How does a small helical protein grip a surface where oily and charged groups lie side by side? The target, a DUF2249 domain-containing protein from Streptomyces, mixes aromatic and aliphatic side chains with arginines and carboxylates. A binder has to cover the former while giving the latter suitable partners or access to water.

Target sequence: MKRAPVIVHPPSTGGRRVTLHGHDLGRALRPGDVAAILRRAGFSTARFVWEDTGVIEWRDGGPDTWQMP

Starting minibinder, 78 residues: SSISFRRLLREISRMRDEYVRNRGRRSVAEAKRRARRAARRAIRAAGGPPTPAQQEDIDNLVEFFFDAVEEADAELRA

Predicted starting complex, target first:
């Protein structure tokens, strides 16, 4: 199974780490932060669906989960 | 209860797709305004006026979804 190019890591102290092809792009506190982070990294968004696990993989919680258990 | 992030993305993506289908009939600025209104309307329907944090999310998401389209439009105007 192919891995998604963007990974939003599990919520942790300081937010959720965002990686693109394994490169650490920073931490997000909210879903809009993920968008801002990817824009700064130059990630193309032509037909981007955030529910599509072929593009973004949300680990240990989807885009509505931002707090540690 | 609050609106899901998935619903917000769907509304913004729908408005971007509508702009692409109707390119030449609306400016990208108008399309962005429509996308913001659709997202705000969805939030109001789910629980009330958008909070400042939700408004920031909307702004970042709208810009994200329109980046490639906006760049292509700028090249066409050159």
């Amino acid at each position: 199974m192919k891995r998604a190019p963007v990974i939003v890591h599990p919520p942790s102290t300081g937010g959720r780490r965002v990686t693109l092809h394994g490169h650490d792009l920073g931490r997000a506190l909210r879903p809009g932060d993920v968008a801002a982070i990817l824009r700064r990294a130059g990630f193309s968004t032509a037909r981007f669906v955030w529910e599509d696990t072929g593009v973004i993989e949300w680990r240990d919680g989807g885009p509505d989960t931002w707090q540690m258990p | 209860s609050s609106i899901s992030f998935r619903r917000l993305l769907r509304e913004i993506s729908r408005m971007r797709d509508e702009y692409v289908r109707n390119r030449g009939r609306r400016s990208v600025a108008e399309a962005k305004r429509r996308a913001r209104r659709a997202a705000r309307r969805a939030i109001r329907a789910a629980g009330g006026p958008p909070t400042p944090a939700q408004q920031e999310d909307i702004d970042n998401l709208v810009e994200f979804f329109f980046d490639a389209v906006e760049e292509a439009d700028a090249e066409l105007r050159a």

All structures and outcomes here are computed predictions of the interface, not measurements.

The binder meets the target with helices 1 and 3. Each round mutates the template, meaning the best design so far, and is compared with it.

## Round 1: R16L

What does R16L do in helix 1? It is predicted to diminish binding. The binder's Arg16 has no steady contact with the target, yet with leucine there the complex cannot be modelled reliably. The contacts do not explain this.

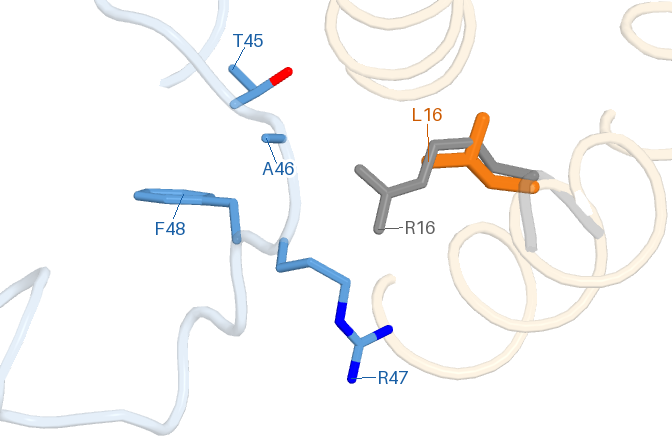
R16L, overlaid on the template's pose, near target Thr45, Ala46, Arg47 and Phe48, with the old side chain gray, the new one orange and target residues blue. The close-ups each come from a single predicted structure, whose polar contacts are dashed; the text goes by what most predictions agree on, which may be fewer bonds.

## Round 2: R16M

How does the more flexible methionine of R16M fare? The modelled interface deteriorates, and the binder's placement is again uncertain. Both replacements remove a charge, so Arg16 may contribute indirectly. The starting design remains the template.

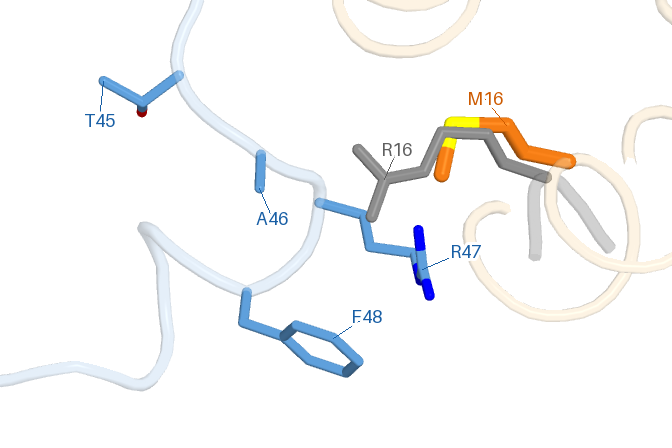
R16M near target Thr45, Ala46, Arg47 and Phe48.

## Round 3: A53P and F64I

What follows from pairing A53P and F64I in helix 3? Together they are expected to hurt. In the template, binder Ala53 rests against target Arg30, while binder Phe64 nestles among target Ala35, Leu38, Arg39, Thr45, Phe48 and Trp50. The variant has no dependable binding mode. Proline restricts the backbone and isoleucine lacks a broad ring, so either could be responsible.

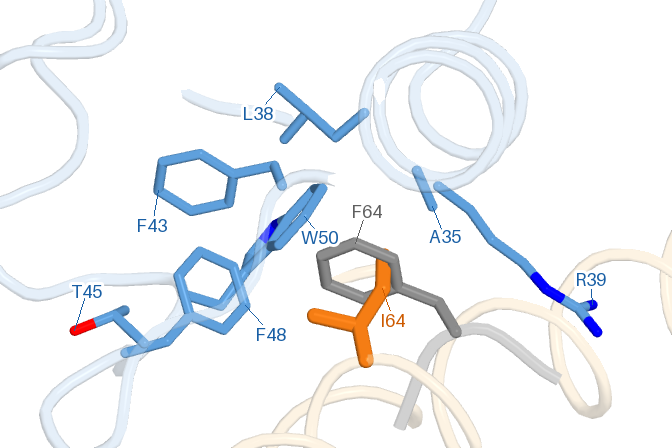
F64I among target Ala35, Leu38, Arg39, Phe43, Thr45, Phe48 and Trp50.

## Round 4: S13R and E63D

What happens with S13R in helix 1 and E63D in helix 3? The pair is predicted to boost binding greatly, and becomes part of the template.

Binder Ser13 had no steady partner, but Arg13 forms a salt bridge with target Glu51, which binder Arg6 no longer contacts. Binder Glu63 only grazed target Arg39, whereas the shorter Asp63 lies against it and forms a salt bridge. Both new side chains meet an opposite charge, a plausible source of the gain, though their shares cannot be separated.

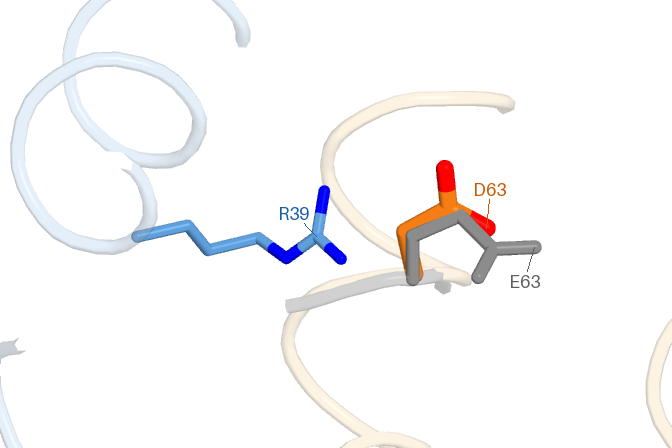
E63D beside target Arg39.

## Round 5: A53G

What comes of removing a methyl group from helix 3 with A53G? The modelled interface improves, and Gly53 joins Arg13 and Asp63 in the template. Alanine pressed against target Arg30, while glycine hardly reaches it. Extra room or backbone freedom may let nearby residues settle, though the contacts alone do not show why.

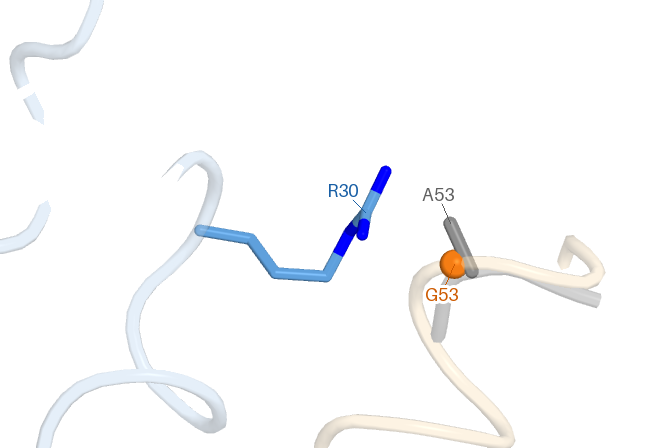
A53G beside target Arg30.

## Round 6: F64E

How does helix 3 respond to F64E? The mutation is expected to reduce affinity sharply. The template's Phe64 occupies the largely nonpolar pocket between target Leu38, Phe48 and Trp50, and makes a backbone hydrogen bond with target Thr45. With Glu64 the binder docks differently, the glutamate touching target Pro5 and hydrogen bonding to target His21. Burying a carboxylate in the original pocket is probably too costly.

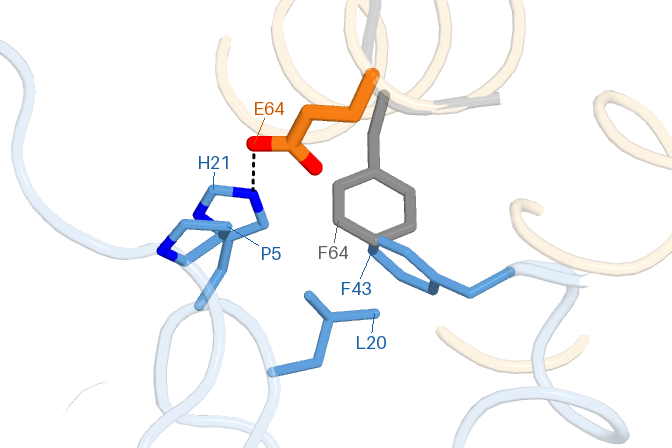
F64E, with the old binder overlaid on the new pose, near target Pro5, Leu20, His21 and Phe43.

## Round 7: R13Q and F64L

What is the effect of R13Q with F64L? Predicted binding falls steeply. Binder Gln13 loses the salt bridge to target Glu51 and only brushes target Phe48 and Val49. Binder Leu64 keeps part of the pocket but loses target Thr45 and Trp50.

Elsewhere, binder Arg6 and Arg10 pair with Glu51, and binder Phe5 gains contact with target Trp58. These additions evidently do not compensate, and either mutation may contribute to the loss.

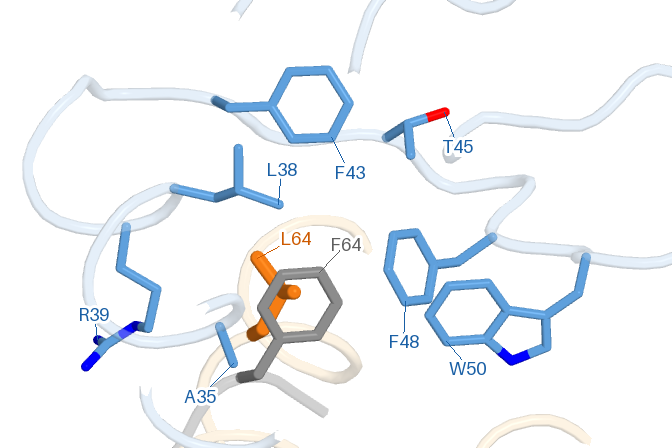
F64L among target Ala35, Leu38, Arg39, Phe43, Thr45, Phe48 and Trp50.

## Round 8: F5I

What does F5I change in helix 1? The modelled interface deteriorates markedly. Binder Phe5 lies against target Pro31, Trp50 and Pro63, with a backbone hydrogen bond to target Asp64. Ile5 keeps the prolines and that bond and leans on Asp64, but misses Trp50. Although binder Phe64 gains target Phe43, the lost contact between aromatic rings seems to matter more.

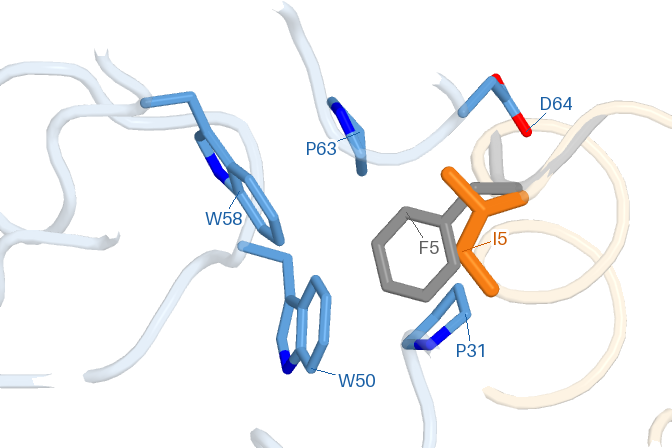
F5I among target Pro31, Trp50, Trp58, Pro63 and Asp64.

## Round 9: F64Y

What difference does the hydroxyl added by F64Y make? It is expected to hurt considerably. Binder Tyr64 still meets target Ala35, Arg39, Phe48 and Trp50, but loses Leu38 and Thr45, including the backbone hydrogen bond. The polar tip may keep the ring from seating fully, which suggests that being aromatic is not enough here.

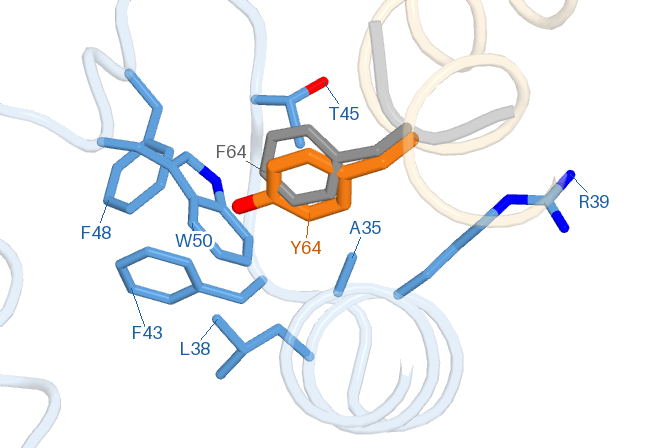
F64Y among target Ala35, Leu38, Arg39, Phe43, Thr45, Phe48 and Trp50.

## Round 10: R13Y and A68G

Where do R13Y in helix 1 and A68G in helix 3 lead? They are predicted to diminish binding substantially. Binder Tyr13 skims target Phe48 through Glu51, with no charge for a salt bridge. Binder Gly68 trades alanine's contact with target Ala46 for a backbone hydrogen bond with target Thr45.

Binder Glu56 is also no longer near the like charge of target Asp33, but any relief is outweighed. The lost salt bridge and the lost methyl group are both plausible causes.

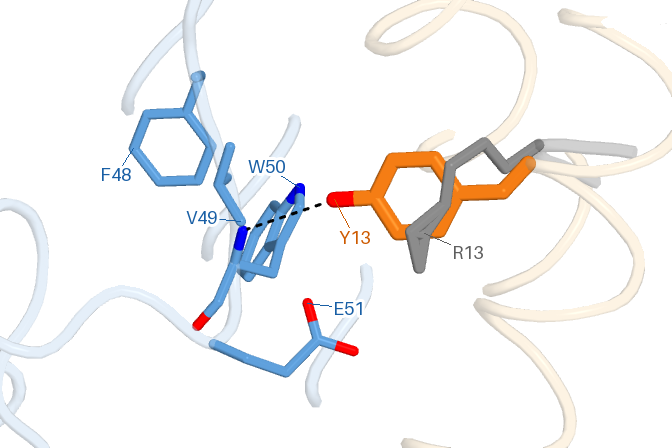
R13Y near target Phe48, Val49, Trp50 and Glu51.

## Round 11: F5M

How does methionine serve in F5M? A large drop in affinity is expected. Binder Met5 retains target Pro31 and Pro63 and the backbone hydrogen bond with target Asp64. Like isoleucine, it loses Trp50, strengthening the inference that this position needs the reach and flat face of a ring.

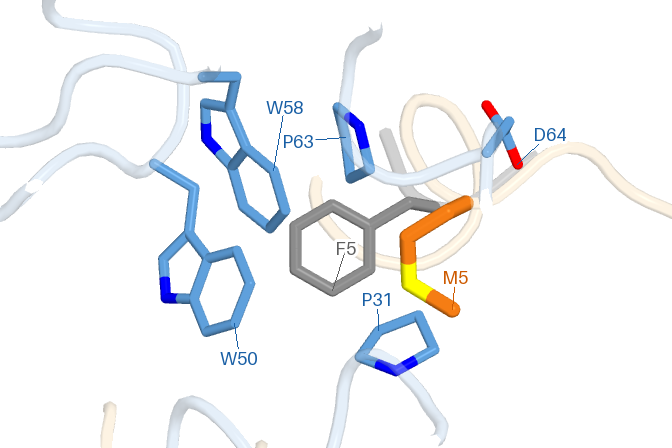
F5M among target Pro31, Trp50, Trp58, Pro63 and Asp64.

## Round 12: D57R

What does reversing a charge in helix 3 with D57R do? The modelled interface deteriorates badly. Binder Asp57 sits against target Arg30 and Gly32 and hydrogen bonds to the Gly32 backbone, at the start of a target helix. Such helix ends generally suit a carboxylate. Arginine would bring bulk and positive charge next to Arg30, which may be why no convincing complex emerges.

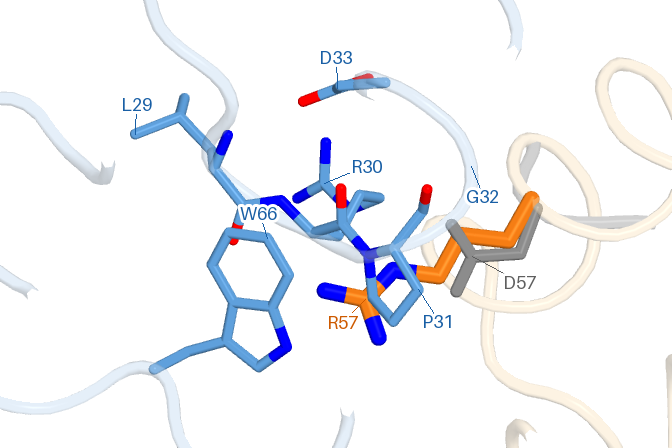
D57R, overlaid on the template's pose, near target Leu29, Arg30, Pro31, Gly32, Asp33 and Trp66.

## Round 13: F64L

What does F64L do on its own? It is predicted to diminish binding severely. The binder's position becomes uncertain, so no new contacts can be trusted. Leucine is hydrophobic but probably too small to fill the pocket as Phe64 does. This mutation could therefore account for the loss in round 7, leaving the cost of R13Q unknown.

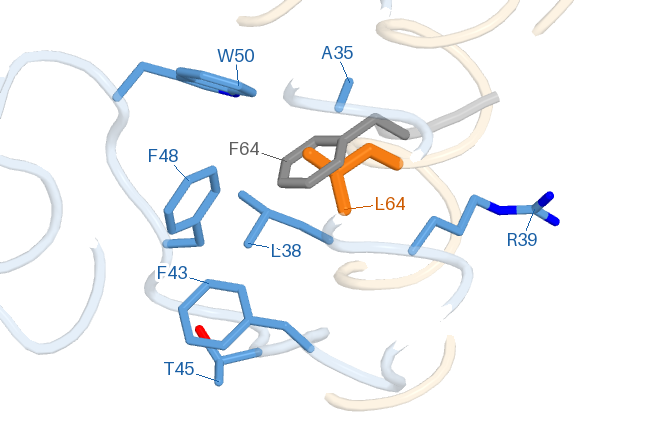
F64L among target Ala35, Leu38, Arg39, Phe43, Thr45, Phe48 and Trp50.

## Round 14: G53V and E56P

How do G53V and E56P play out in helix 3? They are expected to hurt a great deal, and the docking is unreliable. Valine adds bulk where binder Gly53 just grazes target Arg30. Proline removes the charge of binder Glu56 near target Asp33, but may distort the helix. Crowding, distortion or both could be at work.

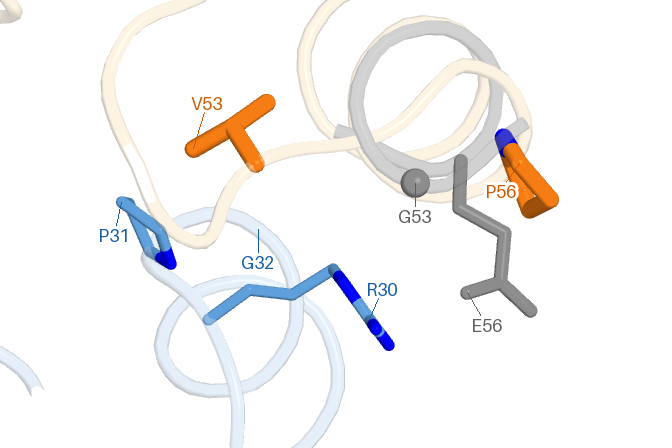
G53V and E56P, overlaid on the template's pose, near target Arg30, Pro31 and Gly32.

## Round 15: D63E and F64L

What results from D63E alongside F64L? The pair is expected to reduce affinity greatly, with no well-defined complex. The mutations alter both the binder's salt bridge from Asp63 to target Arg39 and the ring in the adjoining pocket. Since F64L alone is already very damaging, this says little about glutamate at position 63.

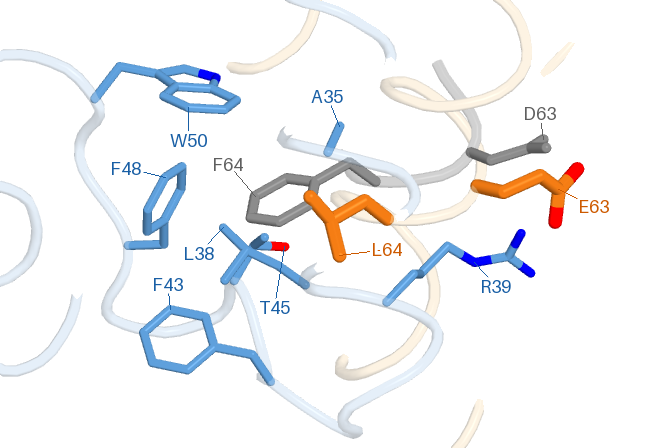
F64L and D63E near target Ala35, Leu38, Arg39, Phe43, Thr45, Phe48 and Trp50.

## Round 16: D63A

What happens when D63A trims the side chain to a methyl group? The modelled interface becomes far poorer, and the binder finds no settled placement. Alanine cannot make the salt bridge from binder Asp63 to target Arg39. Binder Asp67 also pairs with that arginine in the template, but apparently is not enough. This single mutation supports a role for Asp63 without apportioning the gain of round 4.

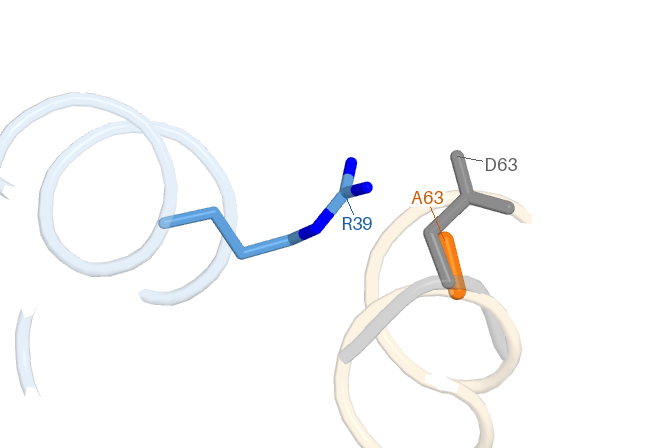
D63A beside target Arg39.

## Round 17: N60E and D63T

How do N60E and D63T fare together in helix 3? They are predicted to diminish binding strongly, and the arrangement is left in doubt. Binder Asn60 touches target Gly32 and hydrogen bonds to its backbone, whereas glutamate is longer and adds negative charge near target Asp33. Thr63, like alanine, offers target Arg39 no countercharge. That alone might explain the result, so the effect of N60E is unresolved.

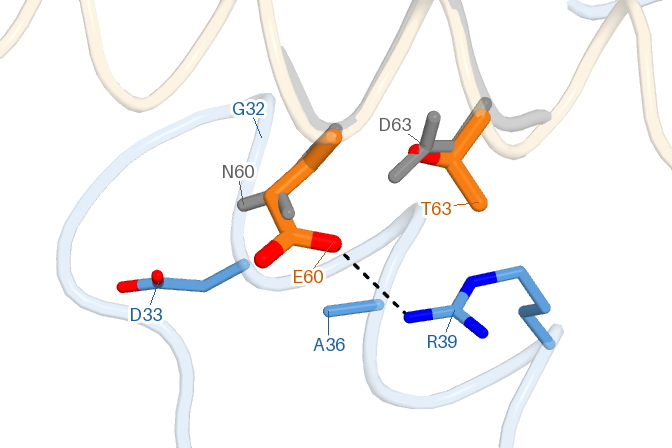
N60E and D63T near target Gly32, Asp33, Ala36 and Arg39.

## Round 18: F5I and N60G

What does F5I do in the company of N60G? The combination is expected to hurt heavily, and yields no trustworthy binding geometry. It removes the binder ring that meets target Trp50 and the amide beside target Gly32. F5I is costly by itself, so glycine's contribution cannot be isolated.

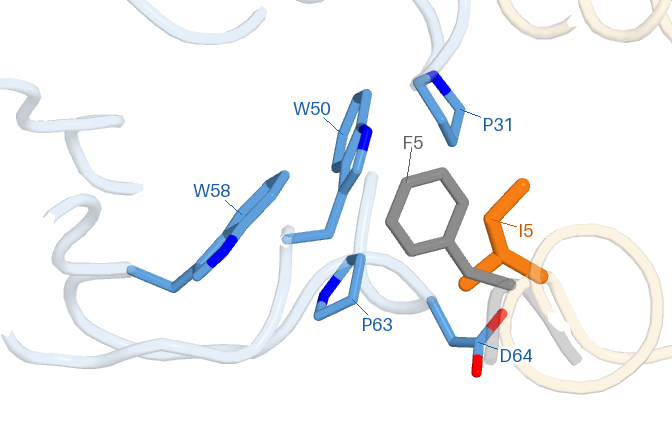
F5I among target Pro31, Trp50, Trp58, Pro63 and Asp64.

## Round 19: D57V and F64D

What is the outcome of D57V with F64D? Predicted affinity drops sharply, and the binder cannot be placed with assurance. Valine's side chain cannot reproduce the hydrogen bond from binder Asp57 to target Gly32, and aspartate replaces the ring that fills the nonpolar pocket. Each appears mismatched to its surroundings, though neither is tested alone.

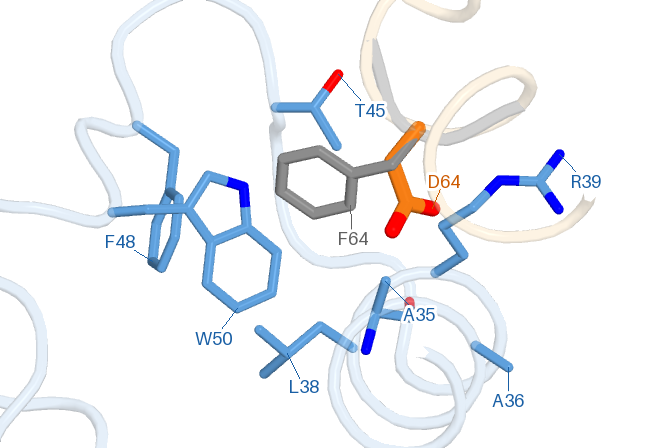
F64D, overlaid on the template's pose, near target Ala35, Ala36, Leu38, Arg39, Thr45, Phe48 and Trp50.

## The resulting design

The best design is the template from round 5, carrying S13R, E63D and A53G. Its interface is modelled with confidence, and it is predicted to bind far better than the starting design.

Final sequence: SSISFRRLLREIRRMRDEYVRNRGRRSVAEAKRRARRAARRAIRAAGGPPTPGQQEDIDNLVDFFFDAVEEADAELRA

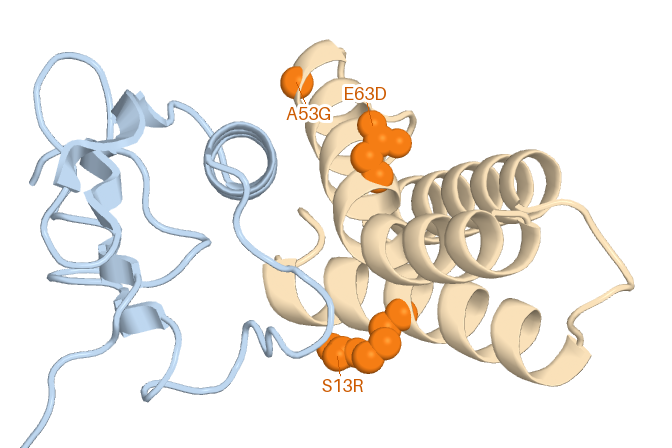
The whole final complex, with the target pale blue, the binder pale orange and side chains that differ from the start as orange spheres.

## What this target wants

The predictions favor a hydrophobic core around target Trp50, built from binder Phe5, Leu9, Leu61, Phe64 and Phe65. Phenylalanine outperforms the aliphatic replacements tried at position 5, and leucine, tyrosine and glutamate at position 64. The other core positions are untested.

Around that core, they favor complementary charges: binder Arg13 toward target Glu51, and binder Asp63 and Asp67 toward target Arg39. Binder Asp57 and Asn60 provide short polar side chains for the target's Gly32 backbone, while glycine suits binder position 53 beside target Arg30. The evidence for Arg13 and Asn60 comes only from paired mutations, and Asp67 is never varied.

The models argue against shrinking either mutated phenylalanine, putting polar groups in the Phe64 pocket, removing the charge at binder position 63 or reversing it at 57. They also favor keeping binder Arg16, a reminder that a residue with no steady contact is not necessarily free to change.